# Designing a nanobody against a Terribacillus HPr protein

An arginine near the start of a helix stands out at this binding site, where the other helical residues are hydrophobic or small and polar. The target is an HPr family phosphocarrier protein from Terribacillus, and the binder is a nanobody. All structures and changes in binding described here are computational predictions, not measurements.

Target sequence: MVKINLKFGADGGTARFATVLVSNAAQFSSHVFLKYKQKTVPVKNTPKSIMEIVDLDIRPFEDYQVIVDGPDEDHALFVYKLRLQEFQPDIQL

Starting nanobody: QVQLQESGGGLVQPGGSLRLSCAASGSVSGIALMGWYRQPPGKQREWVATILWDGQKWYADSVKGRFAISRDNAKNTVYLQMNDLKPEDTAVYYCNALAGRHQSWGQGTQVTVSS

Structure prediction before any mutation:
């Protein structure tokens, strides 16, 4: 089981965020989960998963986790890290 | 805000076909998905079909092979082609759209499948 901590950006587009998470899930044998505050939901290539993710109501600049558990977990986490870069806050130096 | 208007409902015999339409207006540029739900008489609303902006589609098991969702992006309209209709498909059909953080719902259109 592997995890990555991410911060949600200012864009506020949780619908698009959910579609990216869900669309990528089918390519892995590992189970993918999204954790926000006290809630953990599965990420699966289904419309139910899209709605569960949107219902978390992840607010701008708040932290969330992607959790992956299974035989290809390292590869899956790496792909999600790349795919979710667009939903992170802008880099400010 | 996104406004949704359904059309195309009606009375049809078992085995017949209907095509539902849902036109979106207002702040349509942020729509990530659109879909169809239905509420059978005396039952809770249930999911039917969803189409993403990129064209990916899903269907409830009860309608797979009989229903087809499609969209016309130029008209901001989604369609539900319903074939081989059965009495259990009788319901008010609702369109929905998800944009940003908000779901929008249409008023519903009645579909009645009866001999």
């Amino acid at each position: 089981m592997v995890k990555i901590n991410l911060k949600f950006g200012a864009d506020g587009g949780t619908a698009r965020f959910a579609t990216v998470l869900v669309s990528n899930a089918a390519q892995f044998s590992s189970h993918v989960f999204l954790k926000y505050k006290q809630k953990t939901v599965p990420v699966k290539n289904t419309p139910k998963s899209i709605m569960e993710i949107v219902d978390l109501d992840i607010r701008p600049f708040e932290d969330y986790q992607v959790i992956v558990d299974g035989p290809d977990e390292d590869h899956a986490l790496f792909v999600y890290k790349l795919r979710l870069q667009e939903f992170q806050p802008d880099i400010q130096l | 805000q996104v406004q949704l208007q359904e059309s195309g409902g009606g009375l049809v015999q078992p085995g017949g076909s209907l095509r539902l339409s849902c036109a979106a207006s207002g702040s349509v540029s942020g729509i990530a998905l659109m879909g169809w739900y239905r509420q059978p008489p005396g039952k809770q609303r249930e999911w039917v079909a969803t189409i993403l902006w990129d064209g990916q589609k899903w269907y409830a098991d009860s309608v797979k092979g009989r229903f087809a969702i499609s969209r016309d992006n130029a008209k901001n309209t989604v369609y539900l082609q319903m074939n081989d209709l059965k009495p259990e498909d009788t319901a008010v059909y609702y369109c929905n759209a998800l944009a940003g953080r908000h779901q929008s719902w249409g008023q519903g259109t009645q579909v009645t499948v009866s001999s």

Numbering is sequential along each chain rather than by an antibody scheme. Substitutions are always in the binder, and each round is compared with the incumbent, the best design so far.

## Round 1: Ala32Tyr

Ala32Tyr, in CDR1, is predicted to bind more weakly. The alanine rests against target Ala15, whereas the tyrosine variant has no reliable pose. A phenol ring may be too bulky for so close an approach to the helix.

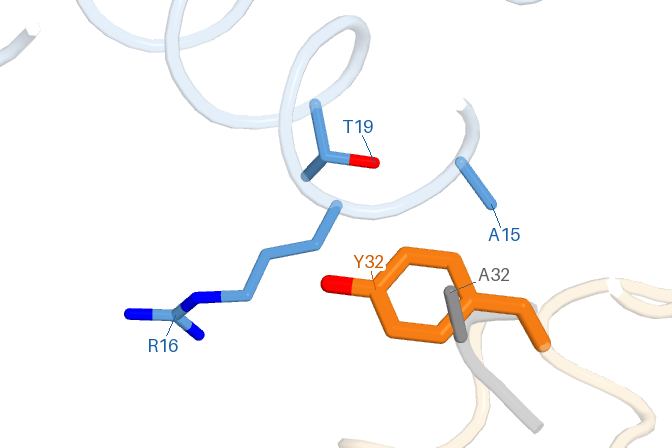
Ala32Tyr beside target Ala15, Arg16 and Thr19, with the old side chain gray, the new one orange and target residues blue. Dashes in these pictures mark polar contacts in a single prediction; the text goes by what most predictions agree on, which may be fewer bonds.

## Round 2: Arg101Gln

With Arg101Gln in CDR3, predicted affinity is lower. The arginine forms a salt bridge with target Asp57 and hydrogen bonds to the backbone of Gly12 and Ile58, despite the like charge of target Arg59 nearby. Glutamine yields no dependable complex, perhaps because it is shorter and neutral.

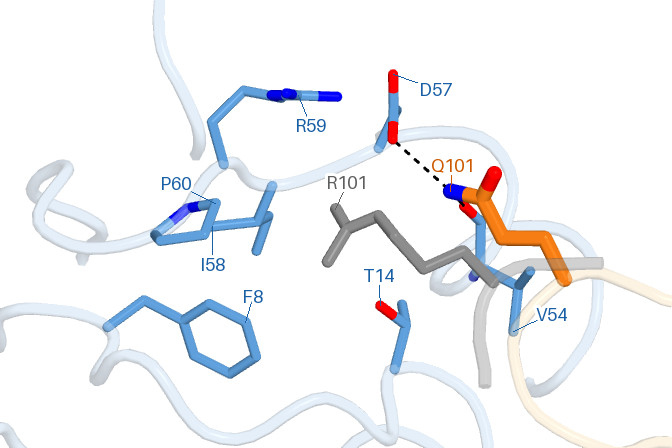
Arg101Gln near target Asp57, Ile58 and Arg59.

## Round 3: Leu98Pro

Leu98Pro makes the nanobody less likely to bind, by the model. This CDR3 leucine covers target Ala15 and Val54, and the variant cannot be placed with confidence. Proline offers less hydrophobic reach and may also distort the loop.

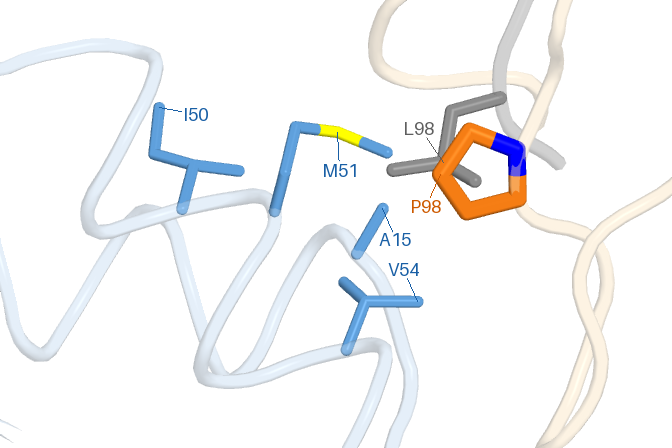
Leu98Pro with target Ala15 and Val54.

## Round 4: Trp58His

Trp58His lowers predicted affinity. The CDR2 tryptophan lies across target Asn45, Thr46, Pro47 and Ile50, and hydrogen bonds to the Asn45 backbone. Histidine leaves the pose uncertain, suggesting that a smaller, more polar ring suits this patch poorly.

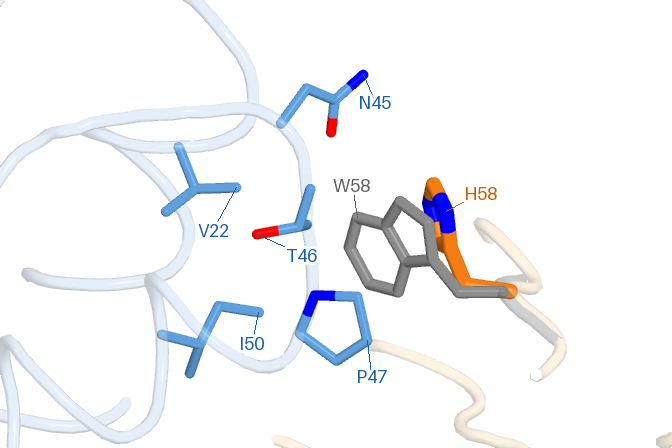
Trp58His, overlaid on the earlier pose, with target Asn45, Thr46, Pro47 and Ile50.

## Round 5: Arg101Val

The Arg101Val variant is predicted to bind more weakly. Valine can supply neither the salt bridge to target Asp57 nor side-chain hydrogen bonds, and no clear pose emerges. Like glutamine, it points to a need for length and positive charge here.

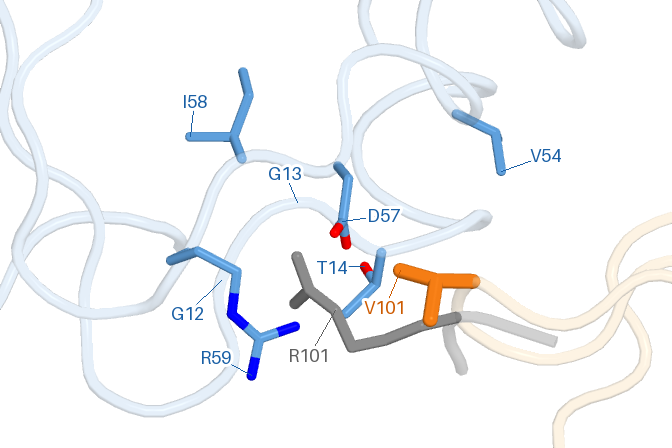
Arg101Val near target Gly12, Asp57 and Ile58.

## Round 6: Ala32Asp, Leu33Phe, Trp58Gln and Gly100Gln

Together, Ala32Asp, Leu33Phe, Trp58Gln and Gly100Gln are less likely to bind, by the model. In the incumbent, Leu33 and Trp58 meet target Ile50, Ala32 touches target Ala15, and Gly100 shares a backbone hydrogen bond with Ala15. Polar groups at 32 and 58 may be unwelcome, but the variant has no trustworthy pose and the causes cannot be separated.

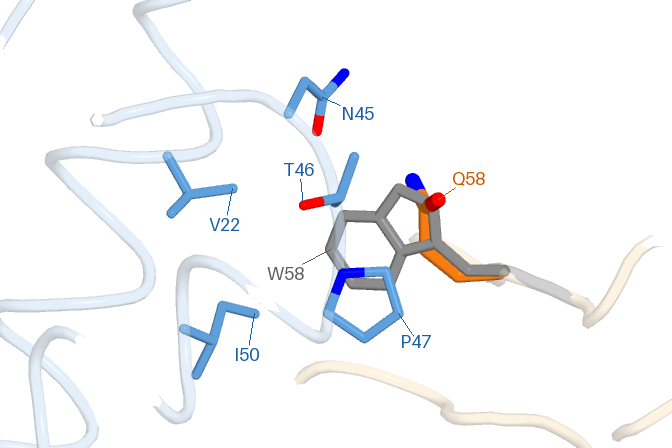
Trp58Gln, overlaid on the earlier pose, with target Asn45, Pro47 and Ile50.

## Round 7: Leu52Ser

Predicted affinity falls with Leu52Ser in CDR2. Leucine sits against target Thr19, while the serine variant finds no settled position. The loss of nonpolar bulk against the helix is a plausible cause. The starting design remains the incumbent.

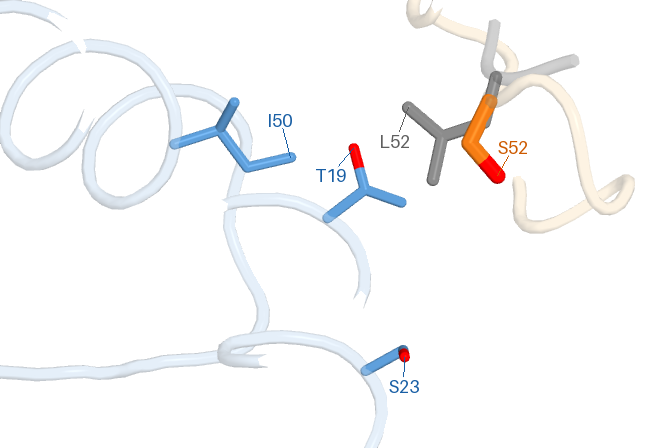
Leu52Ser facing target Thr19, Ser23 and Ile50.

## Round 8: Asp54Phe

Asp54Phe, in CDR2, is predicted to bind much more tightly and becomes the incumbent. The aspartate makes no lasting contact, whereas the ring lies on target Thr19 and Ser23, one helical turn apart. Target Arg16 also joins the interface, touching binder Ala32 and Trp53 and hydrogen bonding to the Ile31 backbone, although binder Leu98 leaves target Val54. Covering these uncharged side chains with a ring probably seats both CDR1 and CDR2 along the helix.

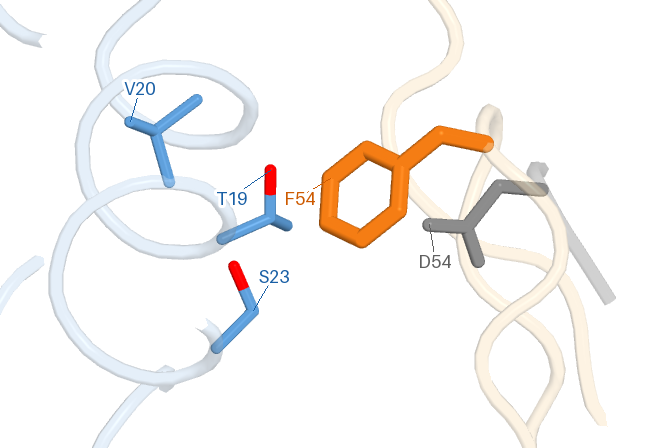
Asp54Phe against target Thr19, Val20 and Ser23.

## Round 9: Ala32Tyr

On the new incumbent, Ala32Tyr gives far lower predicted affinity. The alanine now fits against both Ala15 and Arg16 of the target, and tyrosine again leaves the complex unresolved. The same result on two backgrounds suggests little spare room.

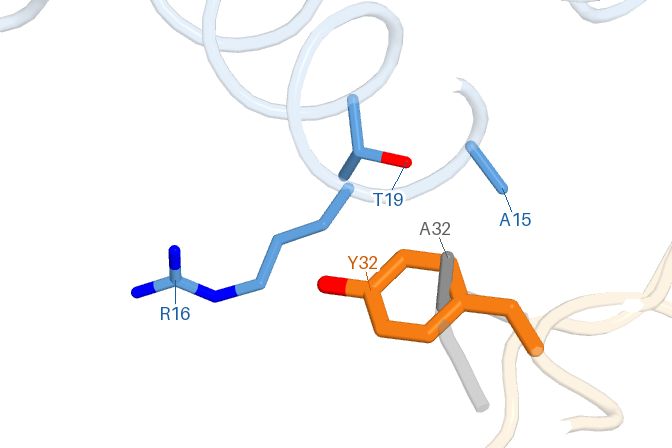
Ala32Tyr beside target Ala15, Arg16 and Thr19.

## Round 10: Leu52Pro

Leu52Pro is far less likely to bind, by the model. Leucine touches target Thr19, but the proline variant has no credible pose. Like serine, proline shortens the side chain, and it may also bend the strand leading into CDR2.

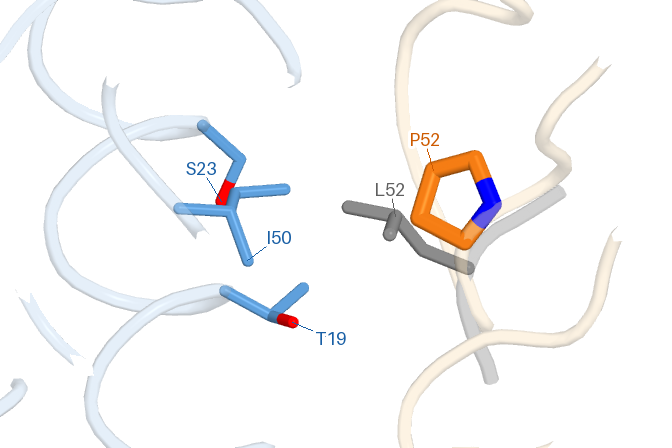
Leu52Pro facing target Thr19, Ser23 and Ile50.

## Round 11: Phe54Asp, Gln56Glu, Lys57Ile and Gln103Lys

Combining Phe54Asp, Gln56Glu, Lys57Ile and Gln103Lys lowers predicted affinity. Lys103 gains a salt bridge to target Asp55 and contact with Met51. However, Asp54 gives up the ring's contacts with target Thr19 and Ser23, Glu56 only grazes Ser23 and Asn45 where glutamine hydrogen bonded to Asn45, and the binder's Ile31 backbone lets go of target Arg16. Position 57 stays out of contact. Given round 8, losing Phe54 is the likeliest cause, though it is not isolated here.

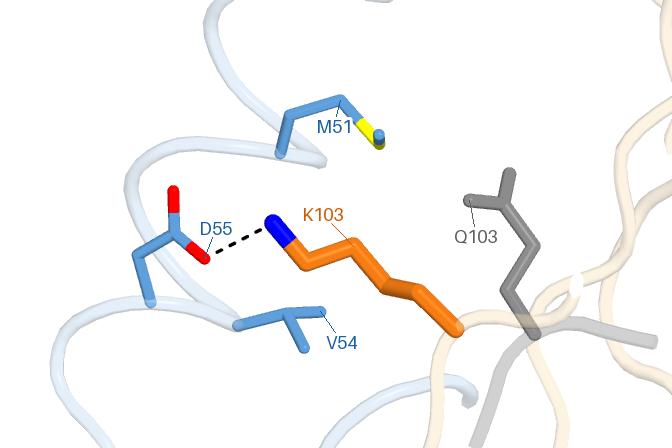
Gln103Lys with target Met51, Val54 and Asp55.

## Round 12: Val28Ile, Leu52Phe, Trp58Met and Gly100Gln

The variant carrying Val28Ile, Leu52Phe, Trp58Met and Gly100Gln is predicted to bind more tightly, and all four are carried forward. Phe52 extends beyond target Thr19 to Val22, Ser23 and Ile50, spanning both helices. Met58 keeps contact with target Asn45, Thr46 and Pro47 but loses Ile50 and the tryptophan's hydrogen bond, which therefore seems dispensable in this setting.

Gln100 retains the backbone bond to target Ala15, and Ile28 makes no regular contact. Elsewhere, binder Gln103 gains target Met51, while Trp53 leaves Thr19 and Gln56 loses its bond to Asn45. No single substitution can be credited.

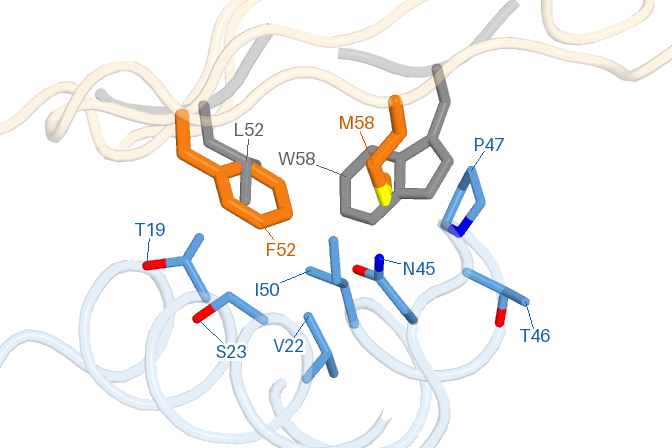
Trp58Met and Leu52Phe with target Thr19, Val22, Ser23, Asn45, Pro47 and Ile50.

## Round 13: Phe52Val

Phe52Val is predicted to weaken binding. Valine reaches only target Thr19, abandoning Val22, Ser23 and Ile50, and binder Met58 slips off target Pro47. This single change supports the inference that position 52 needs enough hydrophobic bulk to bridge the helices.

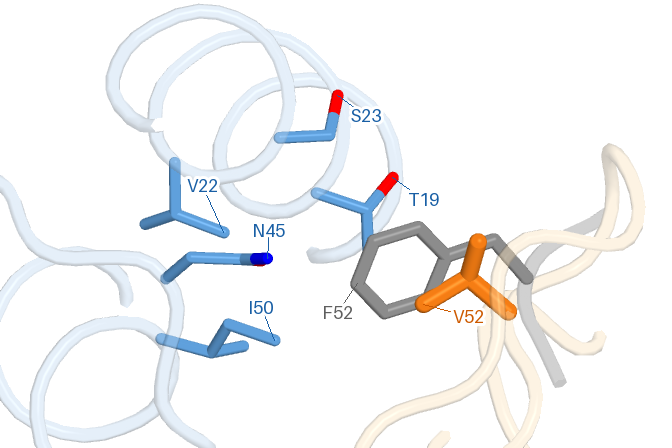
Phe52Val with target Thr19, Val22, Ser23 and Ile50.

## Round 14: Ala32Arg, Gln56Ser, Met58Lys and Arg101Phe

With Ala32Arg, Gln56Ser, Met58Lys and Arg101Phe, the nanobody is less likely to bind, by the model. It adopts a different pose: Arg32 meets target Phe78 and Leu82, Lys58 pairs with Asp74, and Phe101 lies on Leu82 and Arg83. Ser56 lacks the glutamine's contact with target Ser23. Crowding at Ala15 and loss of the Asp57 salt bridge could each disfavor the original site.

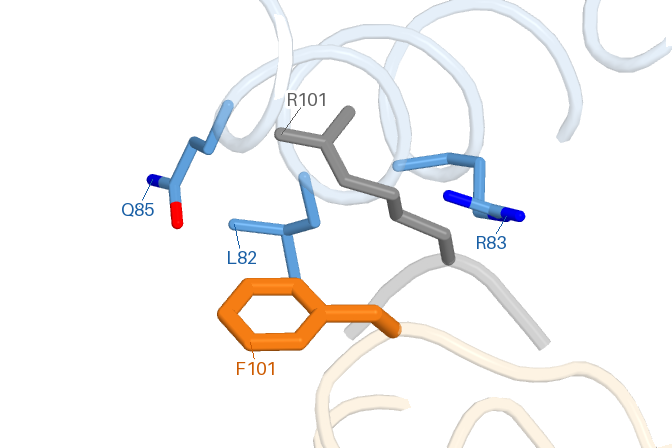
Arg101Phe near target Leu82 and Arg83, with the old binder overlaid on the new pose.

## Round 15: Gly30Arg, Leu98Glu, Ala99Ile and Arg101Phe

Predicted affinity is much lower with Gly30Arg, Leu98Glu, Ala99Ile and Arg101Phe, and no pose is convincing. In the incumbent, Gly30 brushes target Arg16, Ala99 brushes Ala15, Leu98 covers Ala15 and Met51, and Arg101 pairs with Asp57. Like-charge repulsion, crowding, a buried carboxylate and a lost salt bridge are all possible contributors.

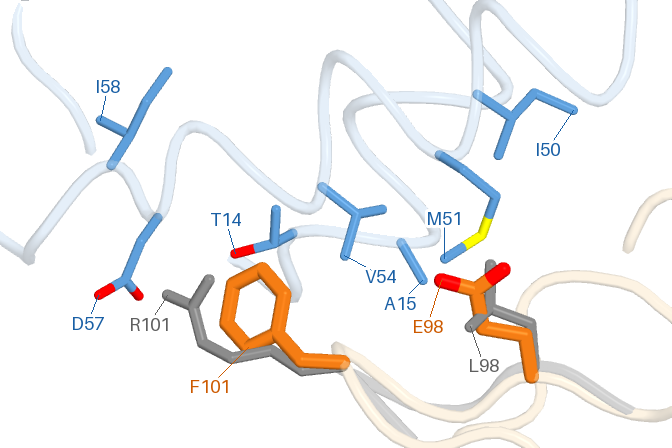
Arg101Phe and Leu98Glu, overlaid on the earlier pose, with target Ala15, Met51 and Asp57.

## Round 16: Gln56Tyr

Gln56Tyr, in CDR2, raises predicted affinity and is kept. Tyrosine preserves contact with target Ser23 but loses the glutamine's hydrogen bond to its backbone. Binder Trp53 returns to target Thr19, and Arg101 gains a bond to the backbone of target Gly13. The ring may steady CDR2 on the helix, although its own contacts do not fully explain the gain.

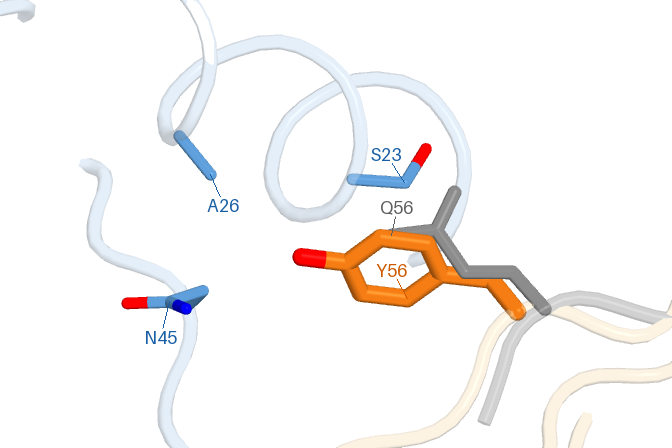
Gln56Tyr beside target Ser23, Ala26 and Asn45.

## What the predictions favor

The best design carries Val28Ile, Leu52Phe, Asp54Phe, Gln56Tyr, Trp58Met and Gly100Gln. It has a confidently modelled interface and is predicted to bind much more tightly than the start.

Final nanobody: QVQLQESGGGLVQPGGSLRLSCAASGSISGIALMGWYRQPPGKQREWVATIFWFGYKMYADSVKGRFAISRDNAKNTVYLQMNDLKPEDTAVYYCNALAQRHQSWGQGTQVTVSS

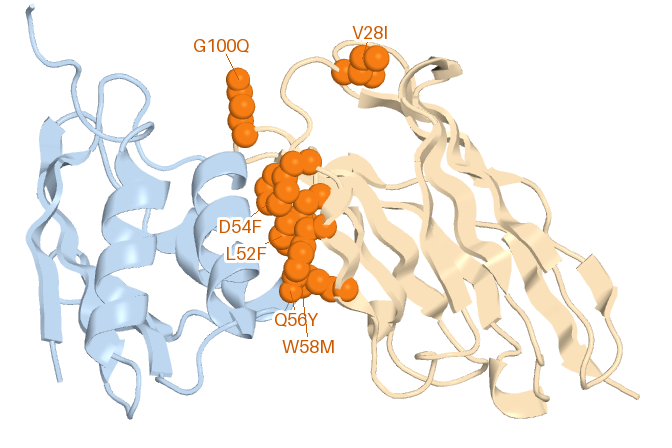
The final complex, with the target pale blue, the binder pale orange and side chains that differ from the start shown as orange spheres.

The predictions favor aromatic cover for the target helix bearing Arg16, Thr19 and Ser23. Phenylalanine at binder position 54 gives the largest gain, supported by Trp53, Tyr56 and a Phe52 that reaches across to target Ile50. Around target Pro47, position 58 does best with a large nonpolar residue, either tryptophan or methionine.

Near target Ala15, the model prefers a small residue at binder position 32 and a hydrophobic leucine at 98, while position 100 binds through its backbone and accommodates glycine or glutamine. At the edge of the site, arginine at 101 supplies the reach and charge for target Asp57 and the neighboring backbone.

The changes to avoid, by these predictions, are bulk at 32, small side chains at 52, proline at 52 or 98, and loss of the arginine at 101. Polar replacements at 58 also fare poorly, though only histidine is tested alone.